# A nanobody interface with CheW

The target was the chemotaxis protein CheW from Gluconobacter.

Target sequence: MSQILIFSSNNQEYSIDIRCVKEIRNWINSTPVPDSSEFLEGIINIRGSVIPLIDFSKKINASGMKHEKKAIIVVEGNNKIISFSVEDVLEILDFEQENLKDFSNLNLNENCSFFEGIINLENRNIFKIDESLFIKDCIHGD

Starting nanobody, numbered sequentially along its chain: QVQLVESGGGLVQPGRSLRLSCAASGYEDPPIVLAWYRQAPGKQRELVASIFVNGKTNYADSVKGRFTISRDNGKNTVYLQMNSLKPEDTAVYYCNVFLSPYWGQGTQVTVSS

The two are predicted to dock like this:
């Protein structure tokens, strides 16, 4: 039915609707921006467009072991384009709404404003990102 | 510069096989995702198969079980083994770094009796 891109950071799997993905590329260095948020890694130039590069692990305030970033995912929504760095990009899977456990069932007190829920597949728990909320939060939280 | 060169197309009878190759140059590291697309006359280009640098694959329903995508990361080359070819597989086949706007010339595959 619909498809999701699976990526990882800090030994945890995340996903985003493939329809918002504009590009998947190998990680590259960014140009630092003075006085920027702690999760803004910098800016990158993609074919003449200047795009912010968000450190995904910092954006979600992930704890635990950090690994080398290997990929950048470029996304577009709400007429905005951003990118974020991740440790790995794993696969594309078909997404079924019935596999999504929304956060209303998890009684969480933390701010999970851009996560829709968790997809449970056998031995995998994959956080599903609401791309519109994620992009909005990256832009306004800067 | 990024360049994509497809080869291996041809004219074949239904039920036969072809193997396509694509050399992707201009990349220092292996591309994260490589893909094959096809475009039949009068139709939009469609994704046929994709393969991640980690070996994971995805196929369009119309080719599952008949086509196999593979890659050689050392050569930045992607392959498409096309078995049990059908007339509806007739198209120009393109390789691409997934979602990239850069396209090669493609290779024509024609399946006719």
């Amino acid at each position: 039915m619909s498809q999701i891109l699976i990526f990882s950071s800090n030994n945890q799997e995340y996903s985003i609707d493939i329809r918002c993905v504009k590009e998947i590329r190998n990680w590259i260095n960014s140009t630092p921006v003075p006085d920027s948020s702690e999760f803004l890694e910098g800016i990158i130039n993609i074919r003449g467009s200047v795009i912010p590069l968000i450190d995904f692990s910092k954006k979600i305030n992930a704890s635990g072991m950090k690994h080398e970033k290997k990929a950048i995912i470029v996304v577009e929504g709400n007429n905005k384009i951003i990118s974020f760095s991740v440790e790995d990009v794993l696969e594309i899977l078909d997404f079924e709404q019935e596999n999504l456990k929304d956060f209303s069932n998890l009684n969480l007190n933390e701010n999970c404003s851009f996560f829709e829920g968790i997809i449970n597949l056998e031995n995998r728990n994959i956080f599903k990102i609401d791309e519109s909320l994620f992009i909005k939060d990256c832009i306004h939280g800067d | 510069q990024v360049q994509l060169v497809e080869s291996g197309g041809g004219l074949v009878q239904p039920g036969r096989s072809l193997r396509l190759s694509c050399a992707a140059s201009g990349y220092e590291d292996p591309p994260i995702v490589l893909a094959w697309y096809r475009q039949a006359p009068g139709k939009q280009r469609e994704l046929v198969a994709s393969i991640f640098v980690n070996g994971k694959t995805n196929y369009a329903d119309s080719v599952k079980g008949r086509f196999t995508i593979s890659r050689d990361n050392g050569k930045n080359t992607v392959y498409l083994q096309m078995n049990s070819l059908k007339p509806e597989d007739t198209a120009v086949y393109y390789c691409n770094v997934f979602l990239s706007p850069y396209w090669g010339q493609g290779t024509q595959v024609t399946v006719s009796s």

Every structure and binding outcome here was computed, and none was measured.

## CDR1 and its neighbouring loops

Trial 1 changed the binder's P to L at position 31 and N to R at position 54, and according to the model, binding decreased. In CDR1, P31 had only grazed the target's N26, while N54 in CDR2 had hydrogen-bonded to the target backbone at L90. Arginine may have been too long to keep that bond, but the variant could not be placed reliably. The starting design remained the incumbent.

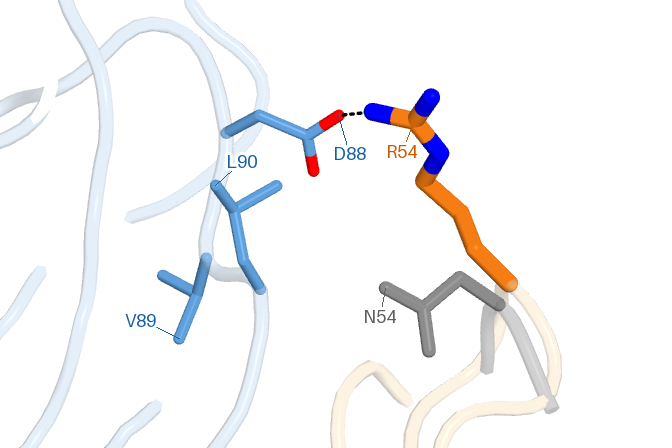
N to R at position 54 beside target D88, V89 and L90, with the old side chain gray, the new one orange and target residues blue. In every panel, a dashed line is a polar contact in that particular model; only those that persist from model to model count as bonds in the text.

Trial 2 changed P to A at position 31 and I to Y at position 32; relative to the incumbent, predicted binding deteriorated. A31 made no lasting contact. Y32 kept isoleucine's packing against target I24, R25, N26, A71 and V89, adding hydrogen bonds to D88 and the V89 backbone. However, binder N54 lost its hydrogen bond, F52 left target L5, and F98 left target I24, suggesting that the larger ring displaced neighbouring loops.

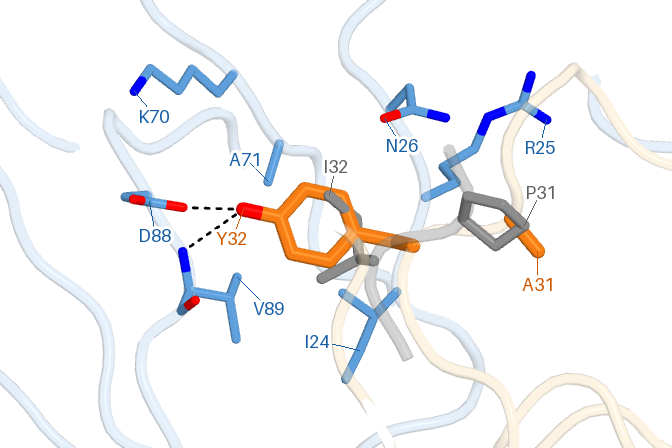
I to Y at position 32 and P to A at position 31, near target I24, N26, D88 and V89.

In trial 3, P to L at position 31 alone produced weaker predicted binding. Leucine skimmed target N26 just as proline had, while binder L99 lost contact with target V21. Proline restricts the backbone, so its value probably lay in shaping the loop.

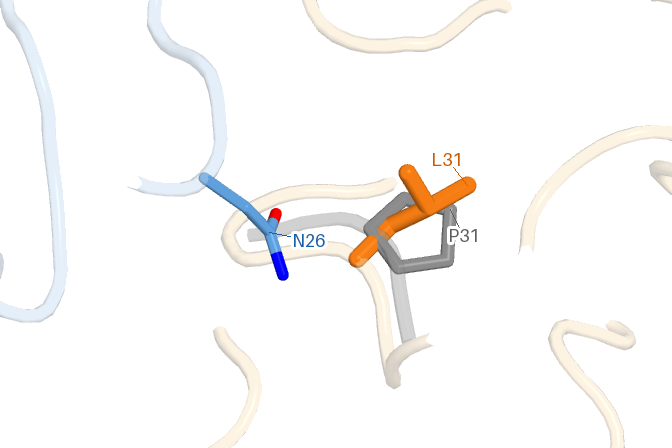
P to L at position 31 beside target N26.

For trial 4, with I to N at position 32, L to E at position 99 and P to G at position 101, the prediction was a large decrease in binding. I32 had covered the target patch around I24 and V89, L99 had met target V21 and K22, and P101 target R47. No dependable pose emerged. Making two hydrophobic contacts polar was a plausible cause, though the changes were not separated.

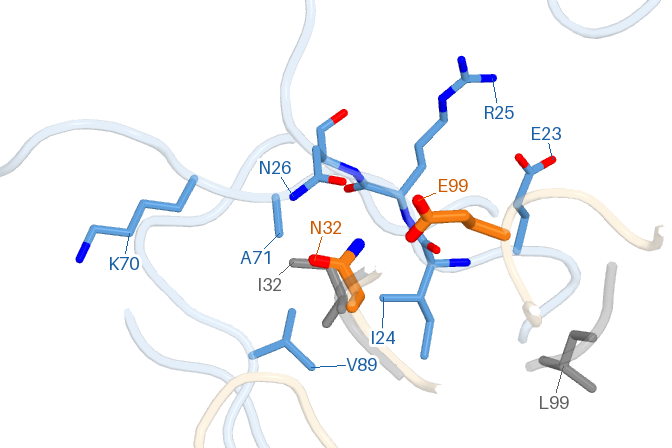
I to N at position 32 and L to E at position 99, overlaid on the incumbent's pose near target E23, I24, N26 and V89.

Trial 5 combined P to A at position 31, I to Y at position 32 and N to S at position 58, which lowered binding in the model. A31 again lacked a steady partner, and Y32 bonded to target D88 and V89 while binder F52 and N54 lost contacts. The shorter S58 also gave up asparagine's hydrogen bond to the target's I92 backbone.

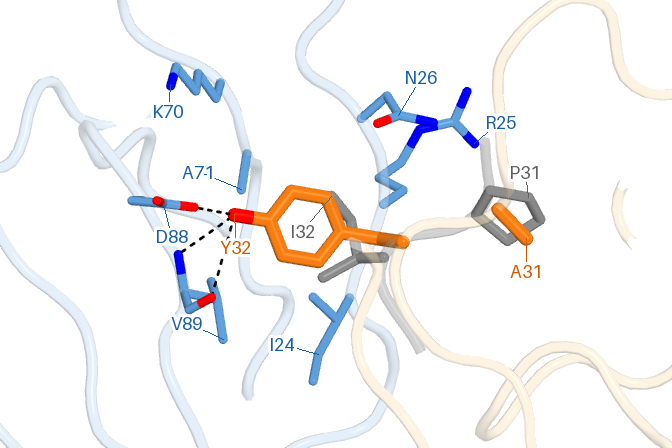
I to Y at position 32 and P to A at position 31, with target N26, A71, D88 and V89.

Trial 6 changed P to Y at position 30, P to V at position 31 and K to L at position 56; against the incumbent, predicted binding fell sharply. The P30 backbone had hydrogen-bonded to target N26, and K56 had rested against target E91. Removing consecutive prolines may have loosened CDR1, but there was no trustworthy pose to confirm it.

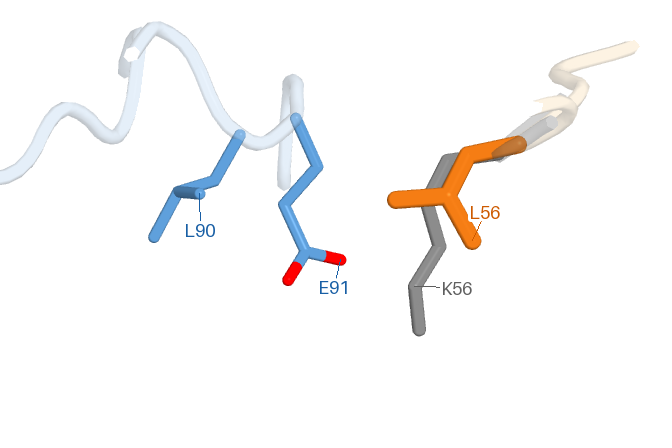
K to L at position 56 beside target L90 and E91.

In trial 7, D to Q at position 29, P to Y at position 30 and P to D at position 101 produced much weaker predicted binding. D29 had brushed target N26, P30 had bonded to it, and P101 had lain against target R47. The new arrangement was uncertain. Tyrosine at position 30 was shared with the previous trial, but was never tested alone.

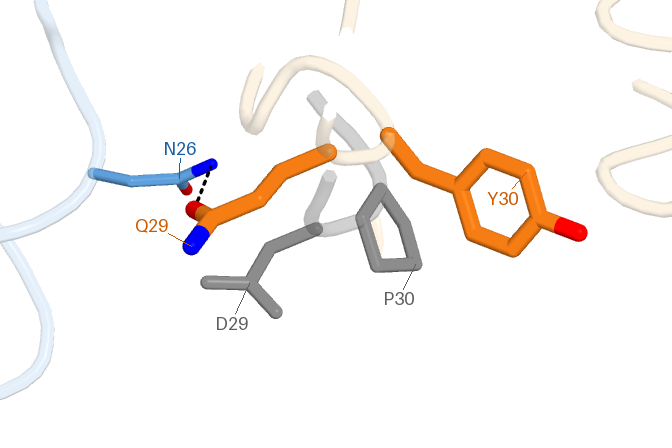
D to Q at position 29 and P to Y at position 30 beside target N26.

## Contacts along target V89 to D94 and at N26

For trial 8, F to Y at position 52, the computed result was a large loss of binding. Phenylalanine had nestled against target L5, V89, L90, E91 and I92. Tyrosine adds only a hydroxyl, yet the variant found no convincing placement. This largely nonpolar site probably offered that group neither room nor a partner.

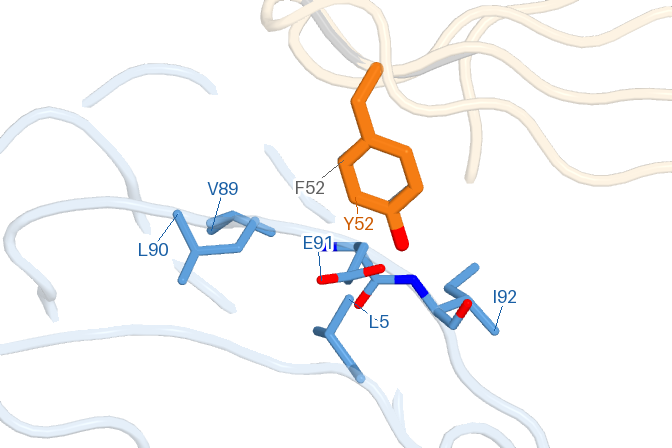
F to Y at position 52, overlaid on the incumbent's pose against target L5 and V89 to I92.

Trial 9 changed P to M at position 31, and the model indicated reduced binding. Proline had scarcely reached target N26, and methionine's contacts could not be established. As with leucine, lost loop rigidity was a reasonable inference.

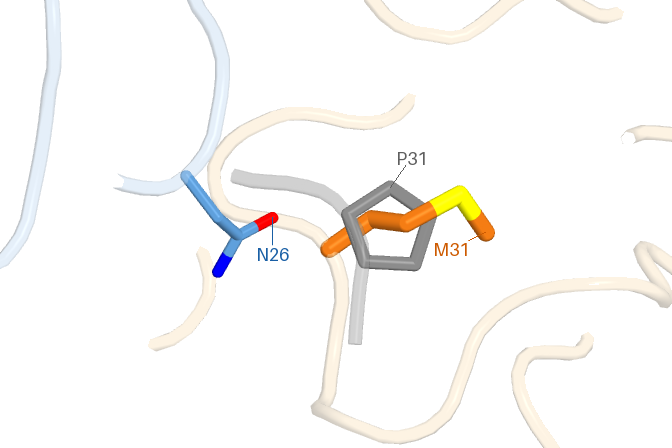
P to M at position 31 near target N26.

Trial 10 changed K to R at position 56; compared with the incumbent, predicted binding worsened. Arginine kept the packing against target E91 and formed a salt bridge with it, but also approached target R124. Repulsion between the positive charges may have outweighed the gain.

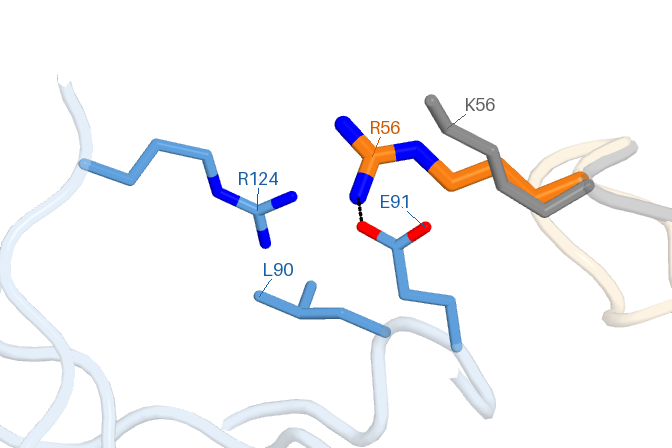
K to R at position 56 with target L90, E91 and R124.

In trial 11, N to F at position 54 gave weaker modelled binding. The amide's hydrogen bond to the target's L90 backbone disappeared, and the ring found no stable contact in exchange. An exposed strand backbone generally suits a polar partner better than a hydrocarbon.

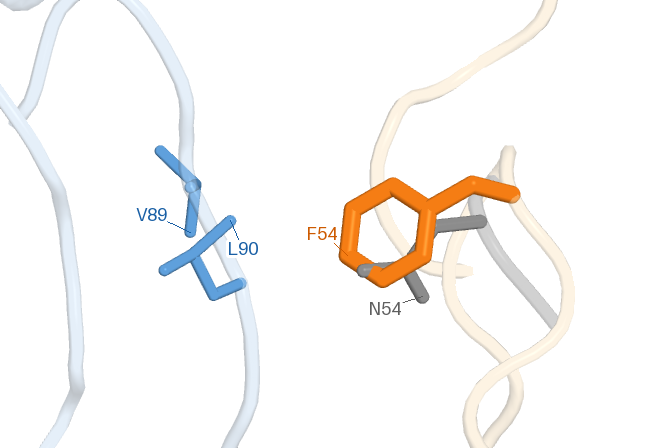
N to F at position 54 beside target V89 and L90.

For trial 12, N to H at position 58, the prediction was an increase in binding. Histidine traded the bond to the target's I92 backbone for packing against Q3, I92 and D94 and a hydrogen bond to D94. This broader contact apparently outweighed binder L99 leaving target V21 and K22, and binder D61 nearing the like-charged target D94. The variant became the incumbent.

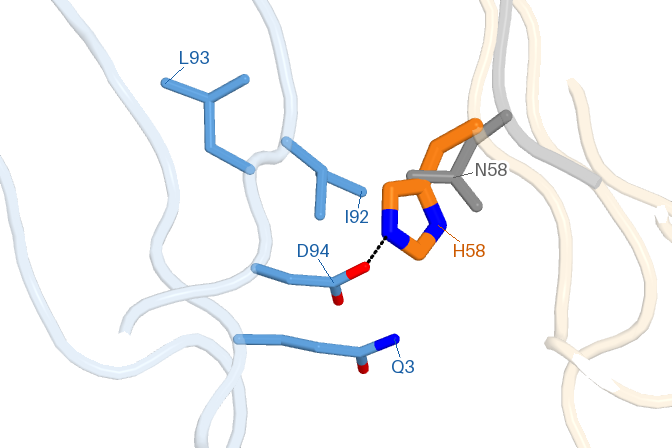
N to H at position 58 among target Q3, I92, L93 and D94.

Trial 13 changed I to R at position 32, N to G at position 54 and H to T at position 58, and by the model's account binding decreased. R32 formed a salt bridge with target D88, but abandoned I24, R25 and A71 and sat near the target's positive K70. G54 lost the bond to target L90, and T58 retained only target I92. Any of these losses could have contributed.

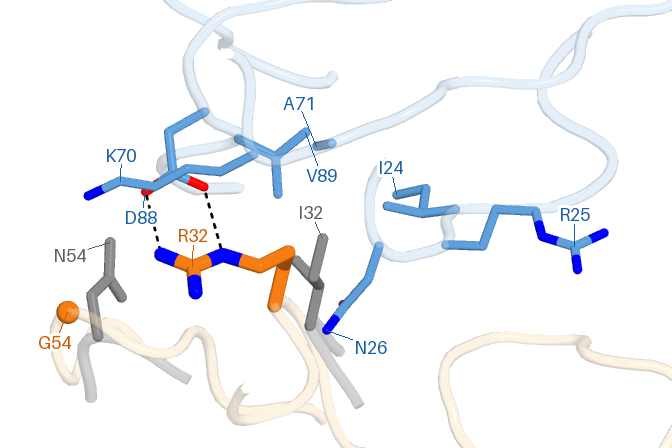
I to R at position 32 and N to G at position 54, with target N26, K70, D88 and V89.

Trial 14 changed D to L at position 29 and H to K at position 58; relative to the incumbent, predicted binding improved. L29 settled against target N26, which aspartate had only brushed. K58 kept contact with target I92 and formed a salt bridge with D94, while binder D61 no longer crowded that acid and L99 regained target V21 and K22. Neither change was isolated, and both were carried forward.

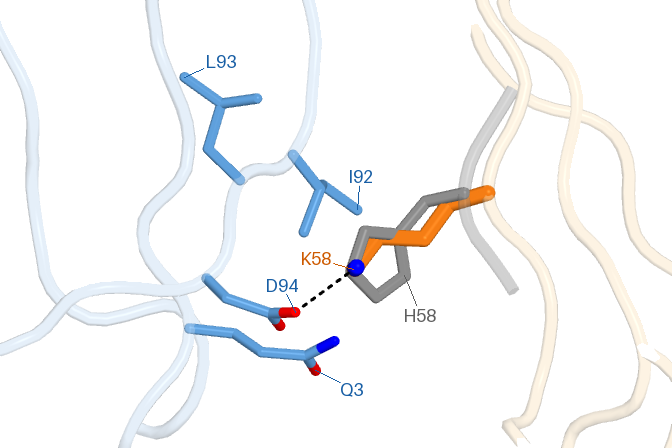
H to K at position 58 near target Q3, I92, L93 and D94.

In trial 15, L to I at position 29, V to I at position 33 and F to Y at position 52 produced far weaker predicted binding. L29 had leaned on target N26, and V33 had grazed target I24. The variant had no reliable pose. Tyrosine in the nonpolar site of F52 was the likeliest cause, having done similar harm alone.

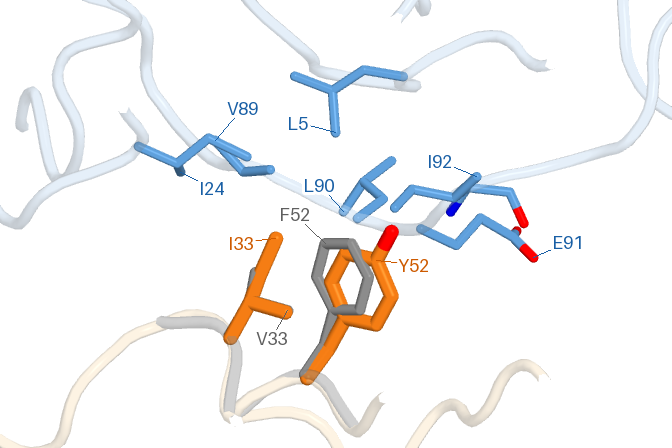
F to Y at position 52 and V to I at position 33, overlaid on the incumbent's pose near target L5, I24, V89 and I92.

## CDR3 and the surface around target I24

For trial 16, with K to H at position 58, F to G at position 98 and P to A at position 101, the computed result was stronger binding. H58 exchanged the salt bridge for a hydrogen bond to target D94 and packed against Q3 and I92 to D94. F98 had contacted target I18, I24 and I92, whereas G98 made a backbone-to-backbone hydrogen bond with I24, perhaps because glycine allowed a closer approach. A101 left target R47 and just reached K22.

Elsewhere, binder V33 closed onto target I24 and K56 formed a salt bridge with target E91, although L99 again left target V21 and K22 and D61 neared target D94. No single change could be credited, and all three entered the incumbent.

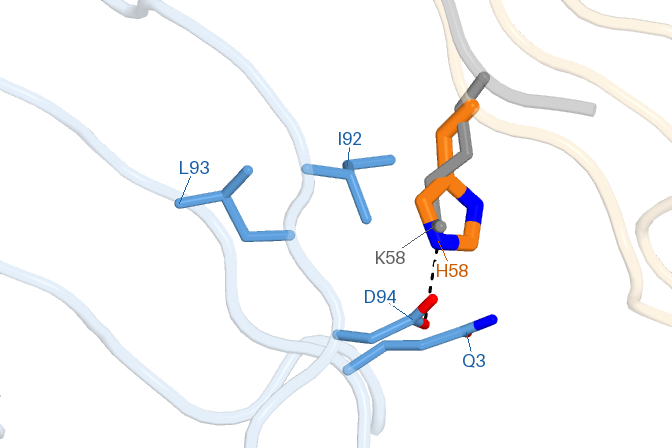
K to H at position 58 with target Q3, I92, L93 and D94.

Trial 17 changed I to V at position 32, which in the model left binding about the same. The smaller valine kept target I24, R25, N26 and V89 but missed A71, and binder K56 lost its salt bridge. A branched hydrophobic side chain seemed to preserve what mattered, and the incumbent was retained.

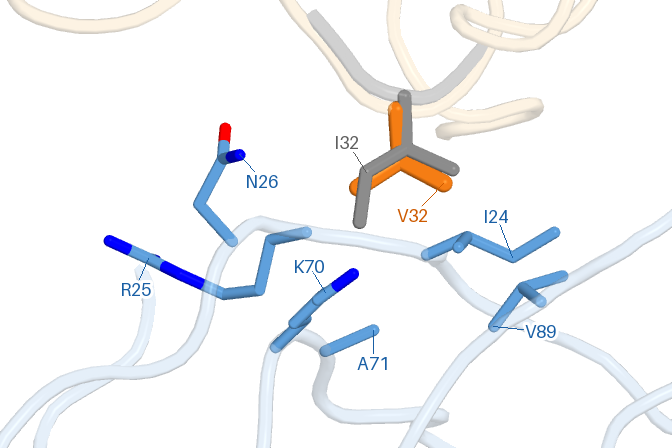
I to V at position 32 against target I24, R25, N26, A71 and V89.

## What CheW asks of a binder

The best design came from trial 16 and was predicted to bind far better than the start, with a confidently modelled interface. It carried D to L at position 29, N to H at position 58, F to G at position 98 and P to A at position 101.

Final sequence: QVQLVESGGGLVQPGRSLRLSCAASGYELPPIVLAWYRQAPGKQRELVASIFVNGKTHYADSVKGRFTISRDNGKNTVYLQMNSLKPEDTAVYYCNVGLSAYWGQGTQVTVSS

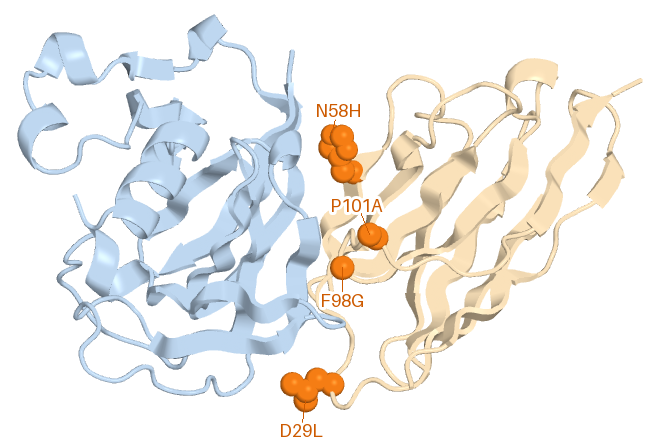
The whole final complex, with the target pale blue, the binder pale orange and side chains that differ from the start as orange spheres.

The predictions favored a closely fitted nonpolar centre: isoleucine or valine at binder position 32 against target I24 and V89, and phenylalanine at 52 against target L5 and V89 to I92. Around it, they favored N54 bonding to the target's L90 backbone, K56 beside target E91, and histidine or lysine at 58 reaching target D94, which also paired with the binder's framework K64. Prolines at 30 and 31 were best retained, while L29, G98 and A101 were supported only in combinations.

The predictions argued against tyrosine at 52, phenylalanine at 54, arginine at 56 and, on evidence from combined changes, bulky or polar residues at 32. An added hydrogen bond or salt bridge was not enough in itself, and had to be weighed against displaced packing and nearby like charges.